The target is glutathione peroxidase from Afipia.

Target sequence: MSDELPDRLSVDPNSPFYDEKVLSRDIGIRFKGVEKTNIEEYCVSEGWVRMAVGSAKDRHGNPVTMKFSGTVEPYFKS

Starting nanobody, numbered sequentially along the chain: QLQLVESGGGLVQPGGSLRLSCEASGFSAFVRYTGWYRQAPGKQRELVAFIDDDGSTEYADSVKGRFTISRDNAKNTVYLQMNSLRPEDTAIYYCAKALTPESIRDPGKGIYWGKGTPVTVSS

In silico complex, binder last:
């Protein structure tokens, strides 16, 4: 059984990087060495995360997000 | 494995109260949004309450002022306090968790359902 996390992963069902099987697993994300729980997309090779900023919402009711550059370390918690 | 377990349903008289619980286990940190839905016989499943990631809440007009959604993150549990119950509230109540708020409001991809707990409001 492969135990690999993808290089890039998004919660957005319309993204080519959406993967429900991976997203349903118990995984964590460290960004610049700190555990983050509000990440909506990451890319390890390019070195960024997309996180919610403030309480602003888009026209679909989803959080407004921004990209933040830095070291990304996704991992399985178990 | 992923589990959503609803409890607290039952038979209650009009004007009564029930508190539903939805305990989640095995979900990743990405699955952060919770909604309560209900489905009456012969009707489509409808959203009755939603709690956003920041703790803000939204309710269907038919339940505003009577139902309260709340969350205990330490227990991975979301509650629905149902007061002033009416016969029209009779339904199977479902808990769901989702990857985005859009998935709660327009269910499709990125949403996970519990098995439901029946609520009957009858004299």
């Amino acid at each position: 059984m492969s135990d690999e996390l993808p290089d890039r992963l998004s919660v957005d069902p319309n993204s080519p990087f959406y993967d429900e099987k991976v997203l349903s697993r118990d995984i964590g994300i460290r960004f610049k060495g700190v555990e983050k729980t509000n990440i909506e997309e990451y890319c390890v090779s390019e070195g960024w995360v997309r996180m919610a900023v403030g309480s602003a919402k888009d026209r679909h009711g989803n959080p407004v997000t921004m990209k933040f550059s830095g070291t990304v370390e996704p991992y399985f918690k178990s | 494995q992923l589990q959503l377990v609803e409890s607290g349903g039952g038979l209650v008289q009009p004007g009564g109260s029930l508190r539903l619980s939805c305990e989640a286990s095995g979900f990743s940190a990405f699955v952060r949004y919770t909604g309560w839905y209900r489905q009456a016989p012969g009707k489509q499943r409808e959203l009755v309450a939603f709690i956003d990631d920041d703790g803000s809440t939204e309710y269907a007009d038919s339940v505003k002022g009577r139902f309260t959604i709340s969350r205990d993150n330490a227990k991975n549990t979301v509650y629905l306090q149902m007061n002033s119950l009416r016969p029209e509230d009779t339904a199977i109540y479902y808990c769901a968790k989702a990857l985005t708020p859009e998935s709660i409001r327009d269910p499709g991809k990125g949403i996970y359902w519990g098995k439901g707990t029946p609520v009957t409001v009858s004299s």

All structures and binding changes here are computed predictions, not measurements.

## Position 26

What happens when the CDR1 glycine gains a side chain through G26Q? Computed binding goes up sharply. G26 only grazes target S24, whereas glutamine hydrogen-bonds to its backbone, and binder Y112 gains a bond to the backbone of target E20. The two bonds plausibly secure the nanobody against this target helix. The variant becomes the parent, the design on which further mutations are made.

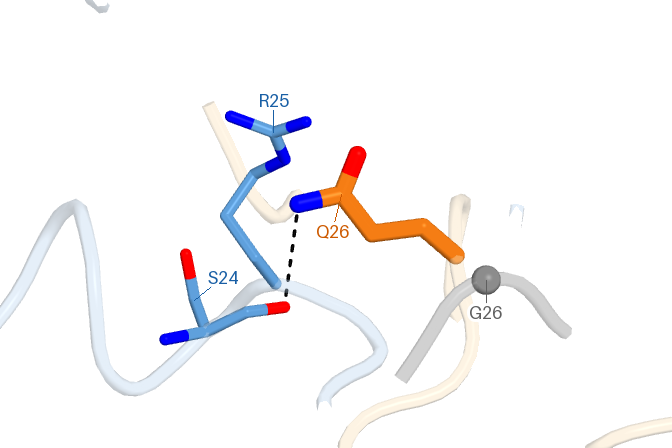
G26Q near target S24 and R25, with the old side chain gray, the new one orange and target residues blue. Each close-up shows one of several predicted models, with close polar atoms joined by dashes; the discussion ignores those that don't recur across predictions.

## Histidine at 26

Does a ring, Q26H, do any better? The mutation is predicted to be tolerated, with little change. Histidine keeps the bond to the backbone of target S24, adds one to that of D26 and rests against R25 and D26, while binder Q1 also bonds to S24. The extra contacts bring no evident gain, and the parent keeps Q26.

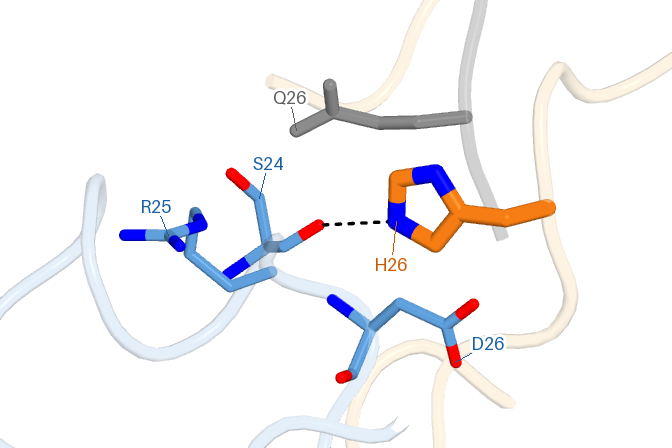
Q26H beside target S24, R25 and D26.

## Four mutations in CDR1 and CDR3

How do A29M, Y33L, R105D and K109V fare together? They are predicted to destabilize the complex severely. In the parent, K109 lies against target P13, and the other three make only glancing contacts. The variant cannot be placed reliably on the target, so no single mutation can be blamed. The parent stays.

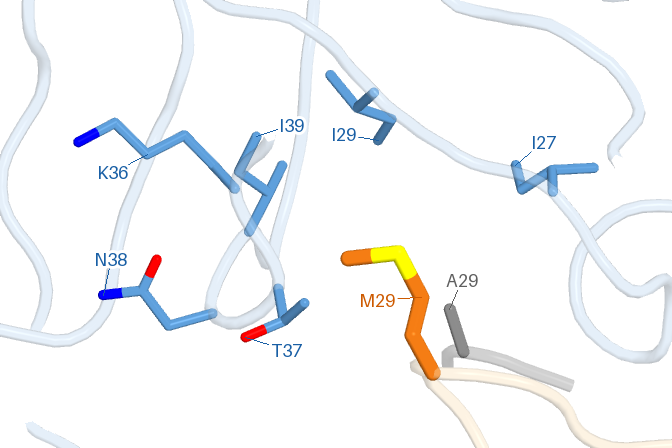
A29M among target I27, I29 and K36 to I39.

## One mutation in each loop

What about F27N, D52H and E102L? Computed binding goes down steeply. Binder E102 hydrogen-bonds to target H60 and N62, but leucine, whose side chain cannot make such bonds, only brushes N62. Position 27 trades packing against target D26 for a backbone bond to K77, position 52 loses its light touch on target K57, and binder Q26 loses its bond to target S24. Lost polar contacts are a likely cause, and none of the mutations is kept.

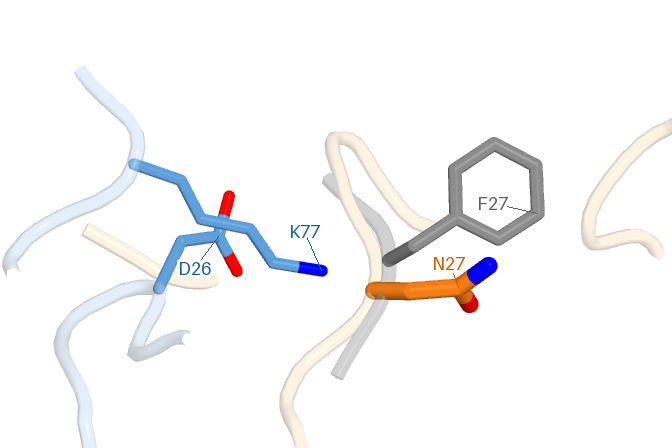
F27N near target D26 and K77, with the old binder laid onto the new pose.

## Three mutations in CDR3

Can CDR3 take T100S, E102P and K109R at once? This set is predicted to weaken binding greatly and is dropped. The parent's T100 grazes target V11 and N62, its E102 bonds to H60 and N62, and its K109 meets P13. With no dependable model of the new complex, we cannot say which change matters most.

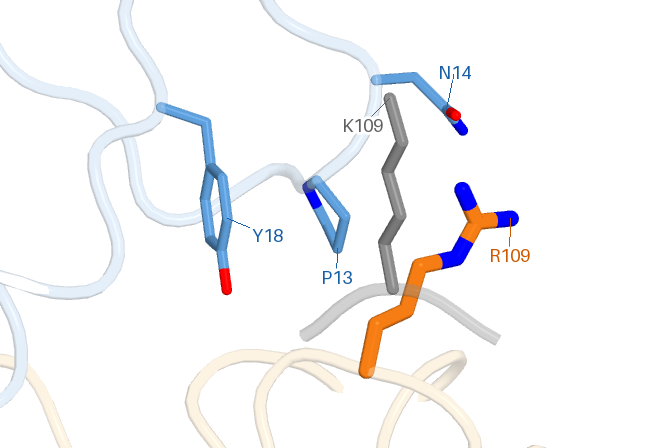
K109R with target P13, N14 and Y18.

## Position 99

Does a larger hydrophobic residue in CDR3, L99W, fit better? It is predicted to be highly damaging. Leucine sits against target Y18 and L23, while tryptophan spreads over V11, E20, L23 and S24. Binder Q1, L2 and D54 gain polar contacts, but S28 loses its bond to target L23, and P101 and E102 lose packing against target G61 and H60. The bulky ring seems to shift the whole interface, and L99 stays.

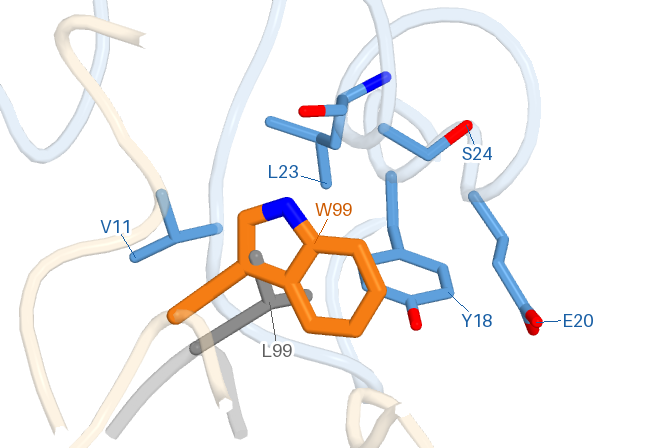
L99W among target V11, Y18, E20, L23 and S24.

## Position 102

What does E102P do alone? Computed binding falls a long way, and no reliable bound arrangement emerges. Binder E102 bonds to target H60 and N62 through its side chain, and to N62 through its backbone. Proline has neither a carboxylate nor a backbone NH, and it constrains the loop, any of which could matter. This mutation could by itself account for the earlier CDR3 triple's result. The parent keeps E102.

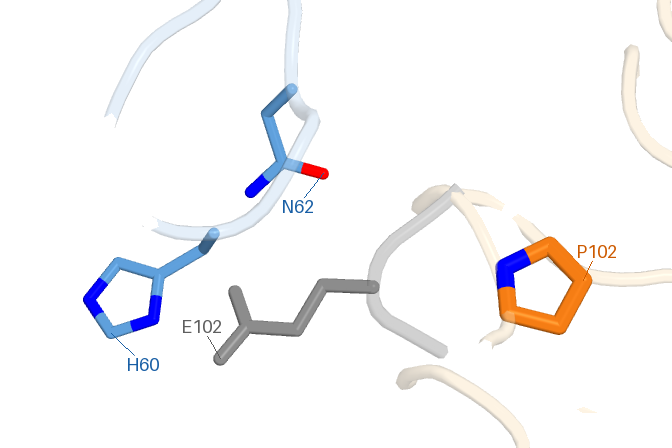
E102P near target H60 and N62, with the variant laid onto the earlier design's pose.

## Positions 31, 101 and 106

And if V31I in CDR1 joins P101H and D106Y in CDR3? The combination is predicted to stabilize the complex and becomes the parent. Like the proline, H101 lies against target G61 and N62, and it exchanges contact with P63 for a hydrogen bond to the backbone of H60. I31 hardly touches the target, and Y106 has no lasting contact.

Elsewhere, binder A29 gains backbone-to-backbone bonds with target N38 and I39, as does binder L2 with target S24. Binder Q26 and S28 lose their bonds to the helix, and L99 leaves target Y18. The new backbone bonds may outweigh these losses, though no one mutation can take the credit.

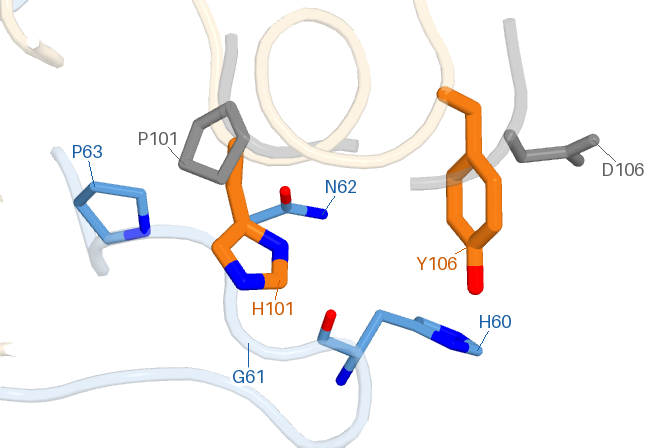
P101H and D106Y, with target H60 to P63.

## Position 109

Is a shorter, neutral side chain, K109N, welcome in CDR3? It is predicted to weaken binding. Lysine lies along target P13 and Y18, whereas asparagine only skims these rings and E20, probably for lack of reach. The parent keeps K109.

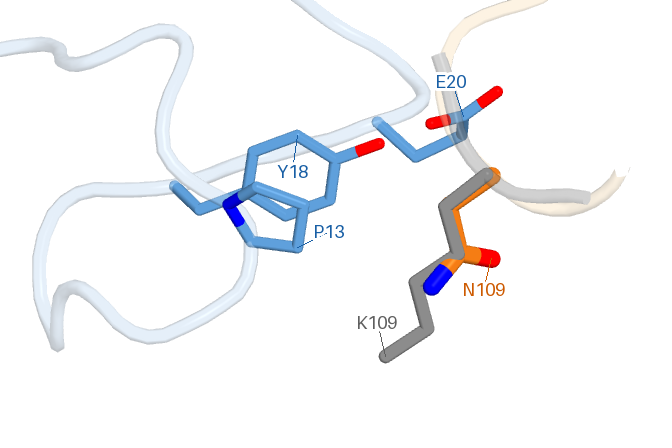
K109N beside target P13, Y18 and E20.

## Positions 26, 27, 53 and 109

What follows from Q26G, F27W, D53N and K109R? Computed binding goes up, and this variant is the new parent. W27 keeps the backbone bond to target K77 and adds packing against T37. In CDR2, N53 turns a faint contact with target N38 into a hydrogen bond. R109 still lies along target P13 and Y18 and now bonds to the backbone of P13. Binder A29 also settles against target I39.

Any of these may contribute. Giving up Q26 perhaps costs little because its bond to target S24 is already absent in the previous parent.

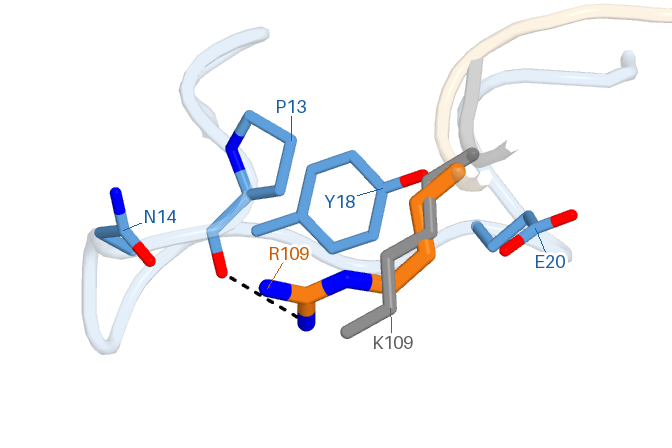
K109R beside target P13, N14, Y18 and E20.

## Positions 26, 53, 100 and 112

Suppose G26H comes with three aliphatic replacements, N53L, T100V and Y112L: what then? The set is predicted to destabilize the complex strongly and is discarded. H26 packs more fully against target D26, and V100 reaches P13 as well as V11. However, L53 touches target N38 without a hydrogen bond, and L112 loses the tyrosine's hold on target E20 and S24. The added packing apparently cannot replace those bonds.

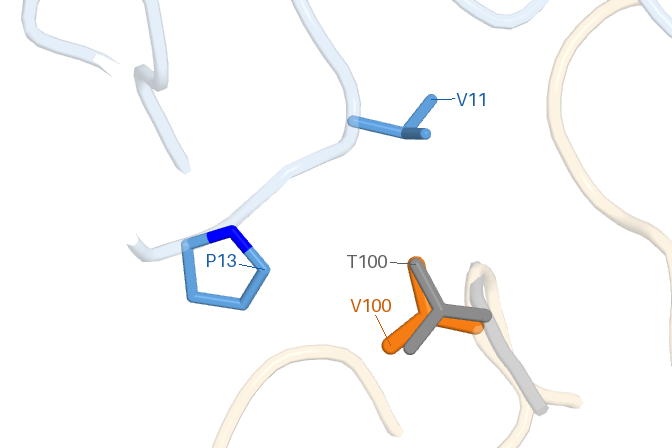
T100V with target V11 and P13.

## Positions 27, 53, 101 and 106

How does the parent respond to W27F, N53D, H101L and Y106G? Its computed binding drops sharply, so it stays as it is. F27 loses target T37 and K77, and D53 loses the bond to N38. L101 still meets target G61 and N62 but no longer bonds to the backbone of H60, although binder R105 now does. Position 106 remains out of steady contact. Binder L2 and A29 each lose a backbone bond too, so the harm may be spread over several sites.

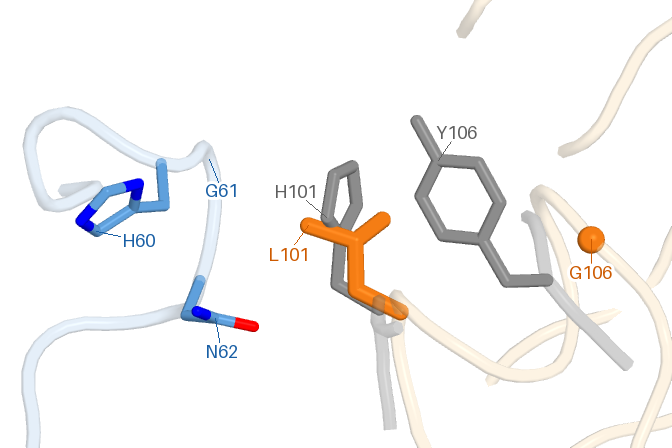
H101L and Y106G, with target H60, G61 and N62.

## Positions 53, 101 and 102

What if N53D accompanies two adjacent prolines, H101P and E102P? This is predicted to be very damaging, leaving no trustworthy pose, and is not kept. The mutations replace the side chains that bond to target N38 and H60. Binder E102 only grazes target N62 in this parent, so any harm from proline there may come through loop shape.

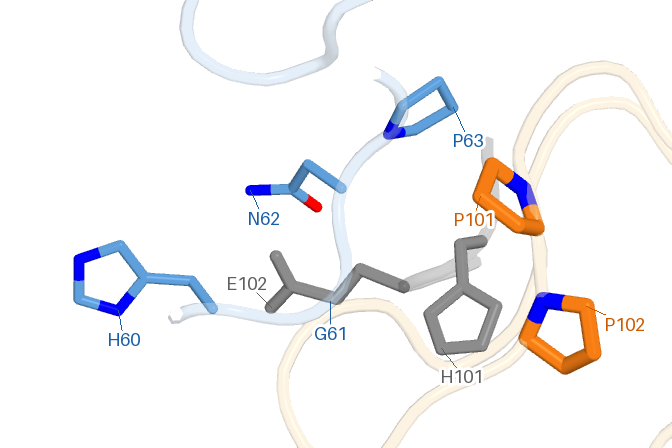
H101P and E102P near target H60 to P63.

## Positions 32, 109 and 112

Do R32N, R109K and Y112E help? They are predicted to weaken binding substantially, and the parent stands. N32 removes a positive charge near target K57 but also gives up packing against P63. K109 merely brushes target P13, E112 loses target E20 and S24, and binder G110 loses its backbone bond to target Y18. New contacts from binder A29 and I31 seem not to offset this loosening of CDR3.

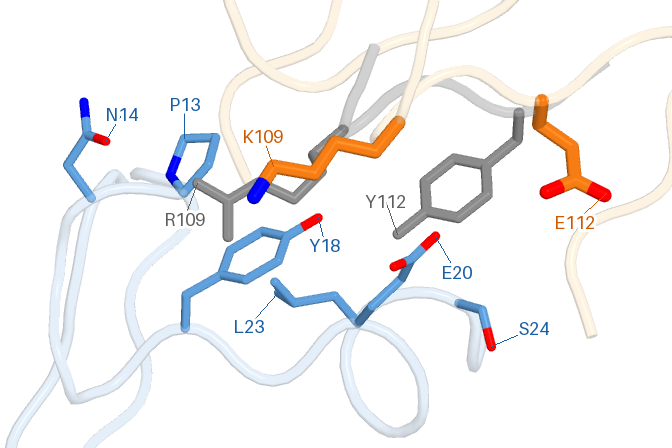
R109K and Y112E with target P13, Y18, E20 and S24.

## Positions 26, 52, 54 and 109

Where do G26R, D52A, D54T and R109Y lead? Computed binding goes far down, and the variant is set aside. Both CDR2 aspartates form salt bridges with target K57, and their neutral replacements make no stable contact. Y109 keeps only the packing against target P13, and binder A29 loses its backbone bonds to target N38 and I39. These losses probably outweigh gains such as R26 against target D26 and a salt bridge from binder R32 to target E40.

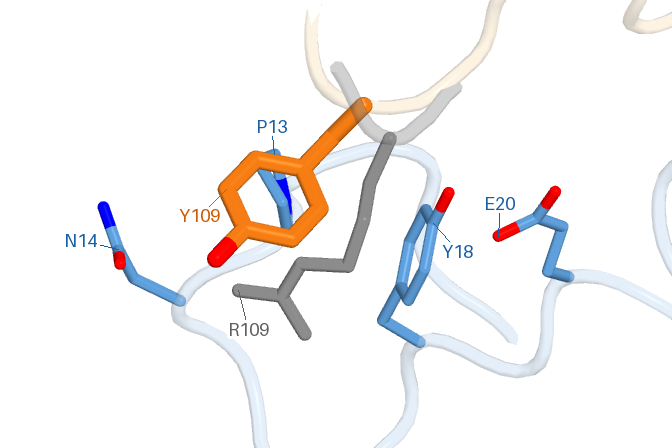
R109Y beside target P13, N14, Y18 and E20.

## Positions 27, 28, 32 and 112

What comes of four smaller side chains, W27F, S28A, R32S and Y112F? They are predicted to destabilize the complex markedly, and none is carried forward. Position 27 moves from target T37 and K77 to L23, A28 stays peripheral, and S32 loses target P63. F112 meets target E20 and S24 but lacks the hydroxyl for the bond to E20. Binder I31 gains contacts while A29 and F30 lose some, suggesting that CDR1 settles less favorably.

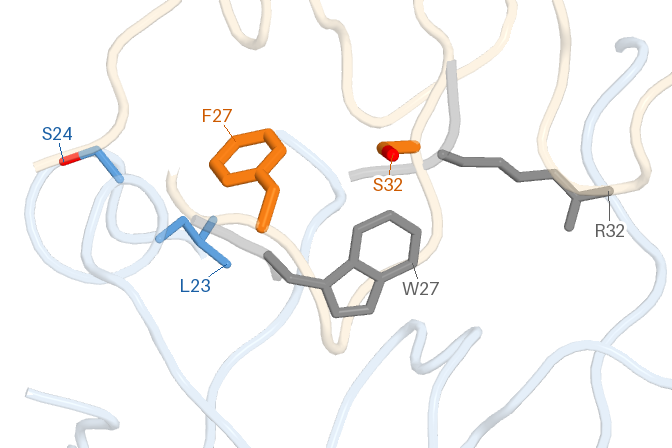
W27F and R32S with target L23 and S24, the old binder laid onto the new pose.

## Position 54

What does D54L alone do in CDR2? It is predicted to be severely damaging. Aspartate forms a salt bridge with target K57, whereas leucine only skims target N38, A52, G54 and S55. Binder R32 also moves away from target K57 and P63. The lost charge pair is the simplest explanation, and D54 stays.

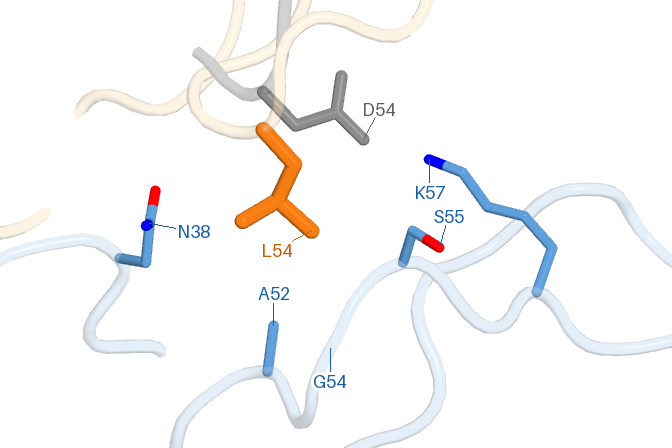
D54L among target N38, A52, G54, S55 and K57.

## Positions 27, 29, 30 and 109

How about W27T, A29I, F30N and R109N? Computed binding plunges, and the variant has no convincing position on the target. The parent's F30 nestles among target L9, V11, L23, I27, I29, I39 and Y42, a hydrophobic patch that should suit asparagine poorly. A larger residue at 29 might also disturb backbone pairing, while the other two mutations replace side chains that meet target T37, P13 and Y18. The effects cannot be separated, and the parent is retained.

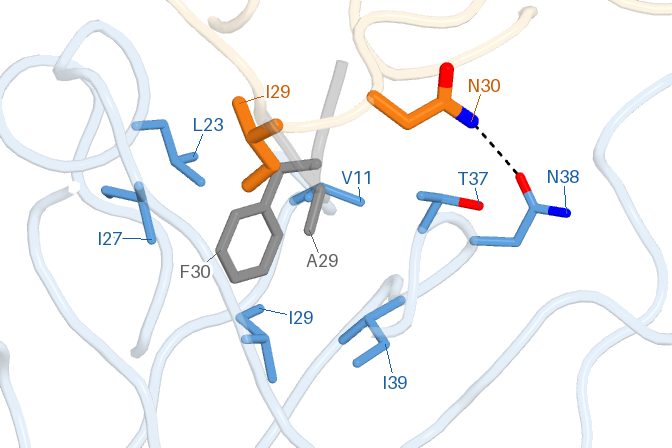
F30N and A29I among target V11, L23, I27, I29 and T37 to I39.

## What the target wants

The best design is the parent formed by Q26G, F27W, D53N and K109R. It differs from the start by F27W, V31I, D53N, P101H, D106Y and K109R, and is predicted to bind far more strongly.

Final sequence: QLQLVESGGGLVQPGGSLRLSCEASGWSAFIRYTGWYRQAPGKQRELVAFIDNDGSTEYADSVKGRFTISRDNAKNTVYLQMNSLRPEDTAIYYCAKALTHESIRYPGRGIYWGKGTPVTVSS

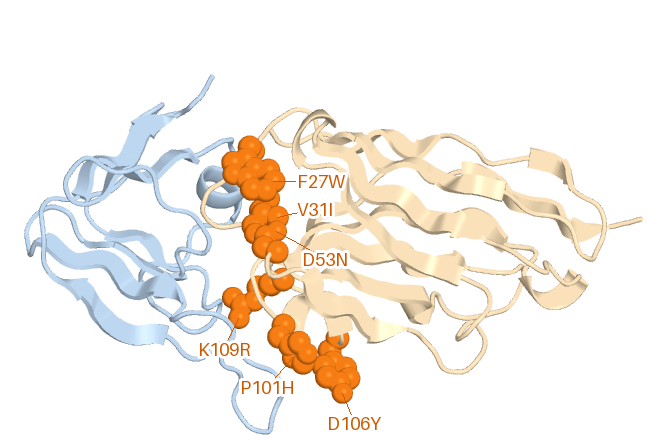
The final complex, with the target pale blue, the binder pale orange and side chains that differ from the start as orange spheres.

In CDR1, the predictions favor an aromatic F30 in the target's hydrophobic patch and a small A29 whose backbone pairs with target I27, N38 and I39, although neither is varied alone. In CDR2, they favor acidic residues facing target K57, with the clearest evidence for D54. In CDR3, they favor a moderately sized L99, a long basic side chain at 109 along target P13 and Y18, and Y112 bonded to the backbone of target E20. The large ring of W27 and the hydrogen-bonding N53 and H101 also appear useful, though they arrive in groups.

The predictions argue against tryptophan at 99, proline at 102, leucine at 54 and asparagine at 109. More tentatively, they discourage trading hydrogen bonds or salt bridges for extra hydrophobic contact.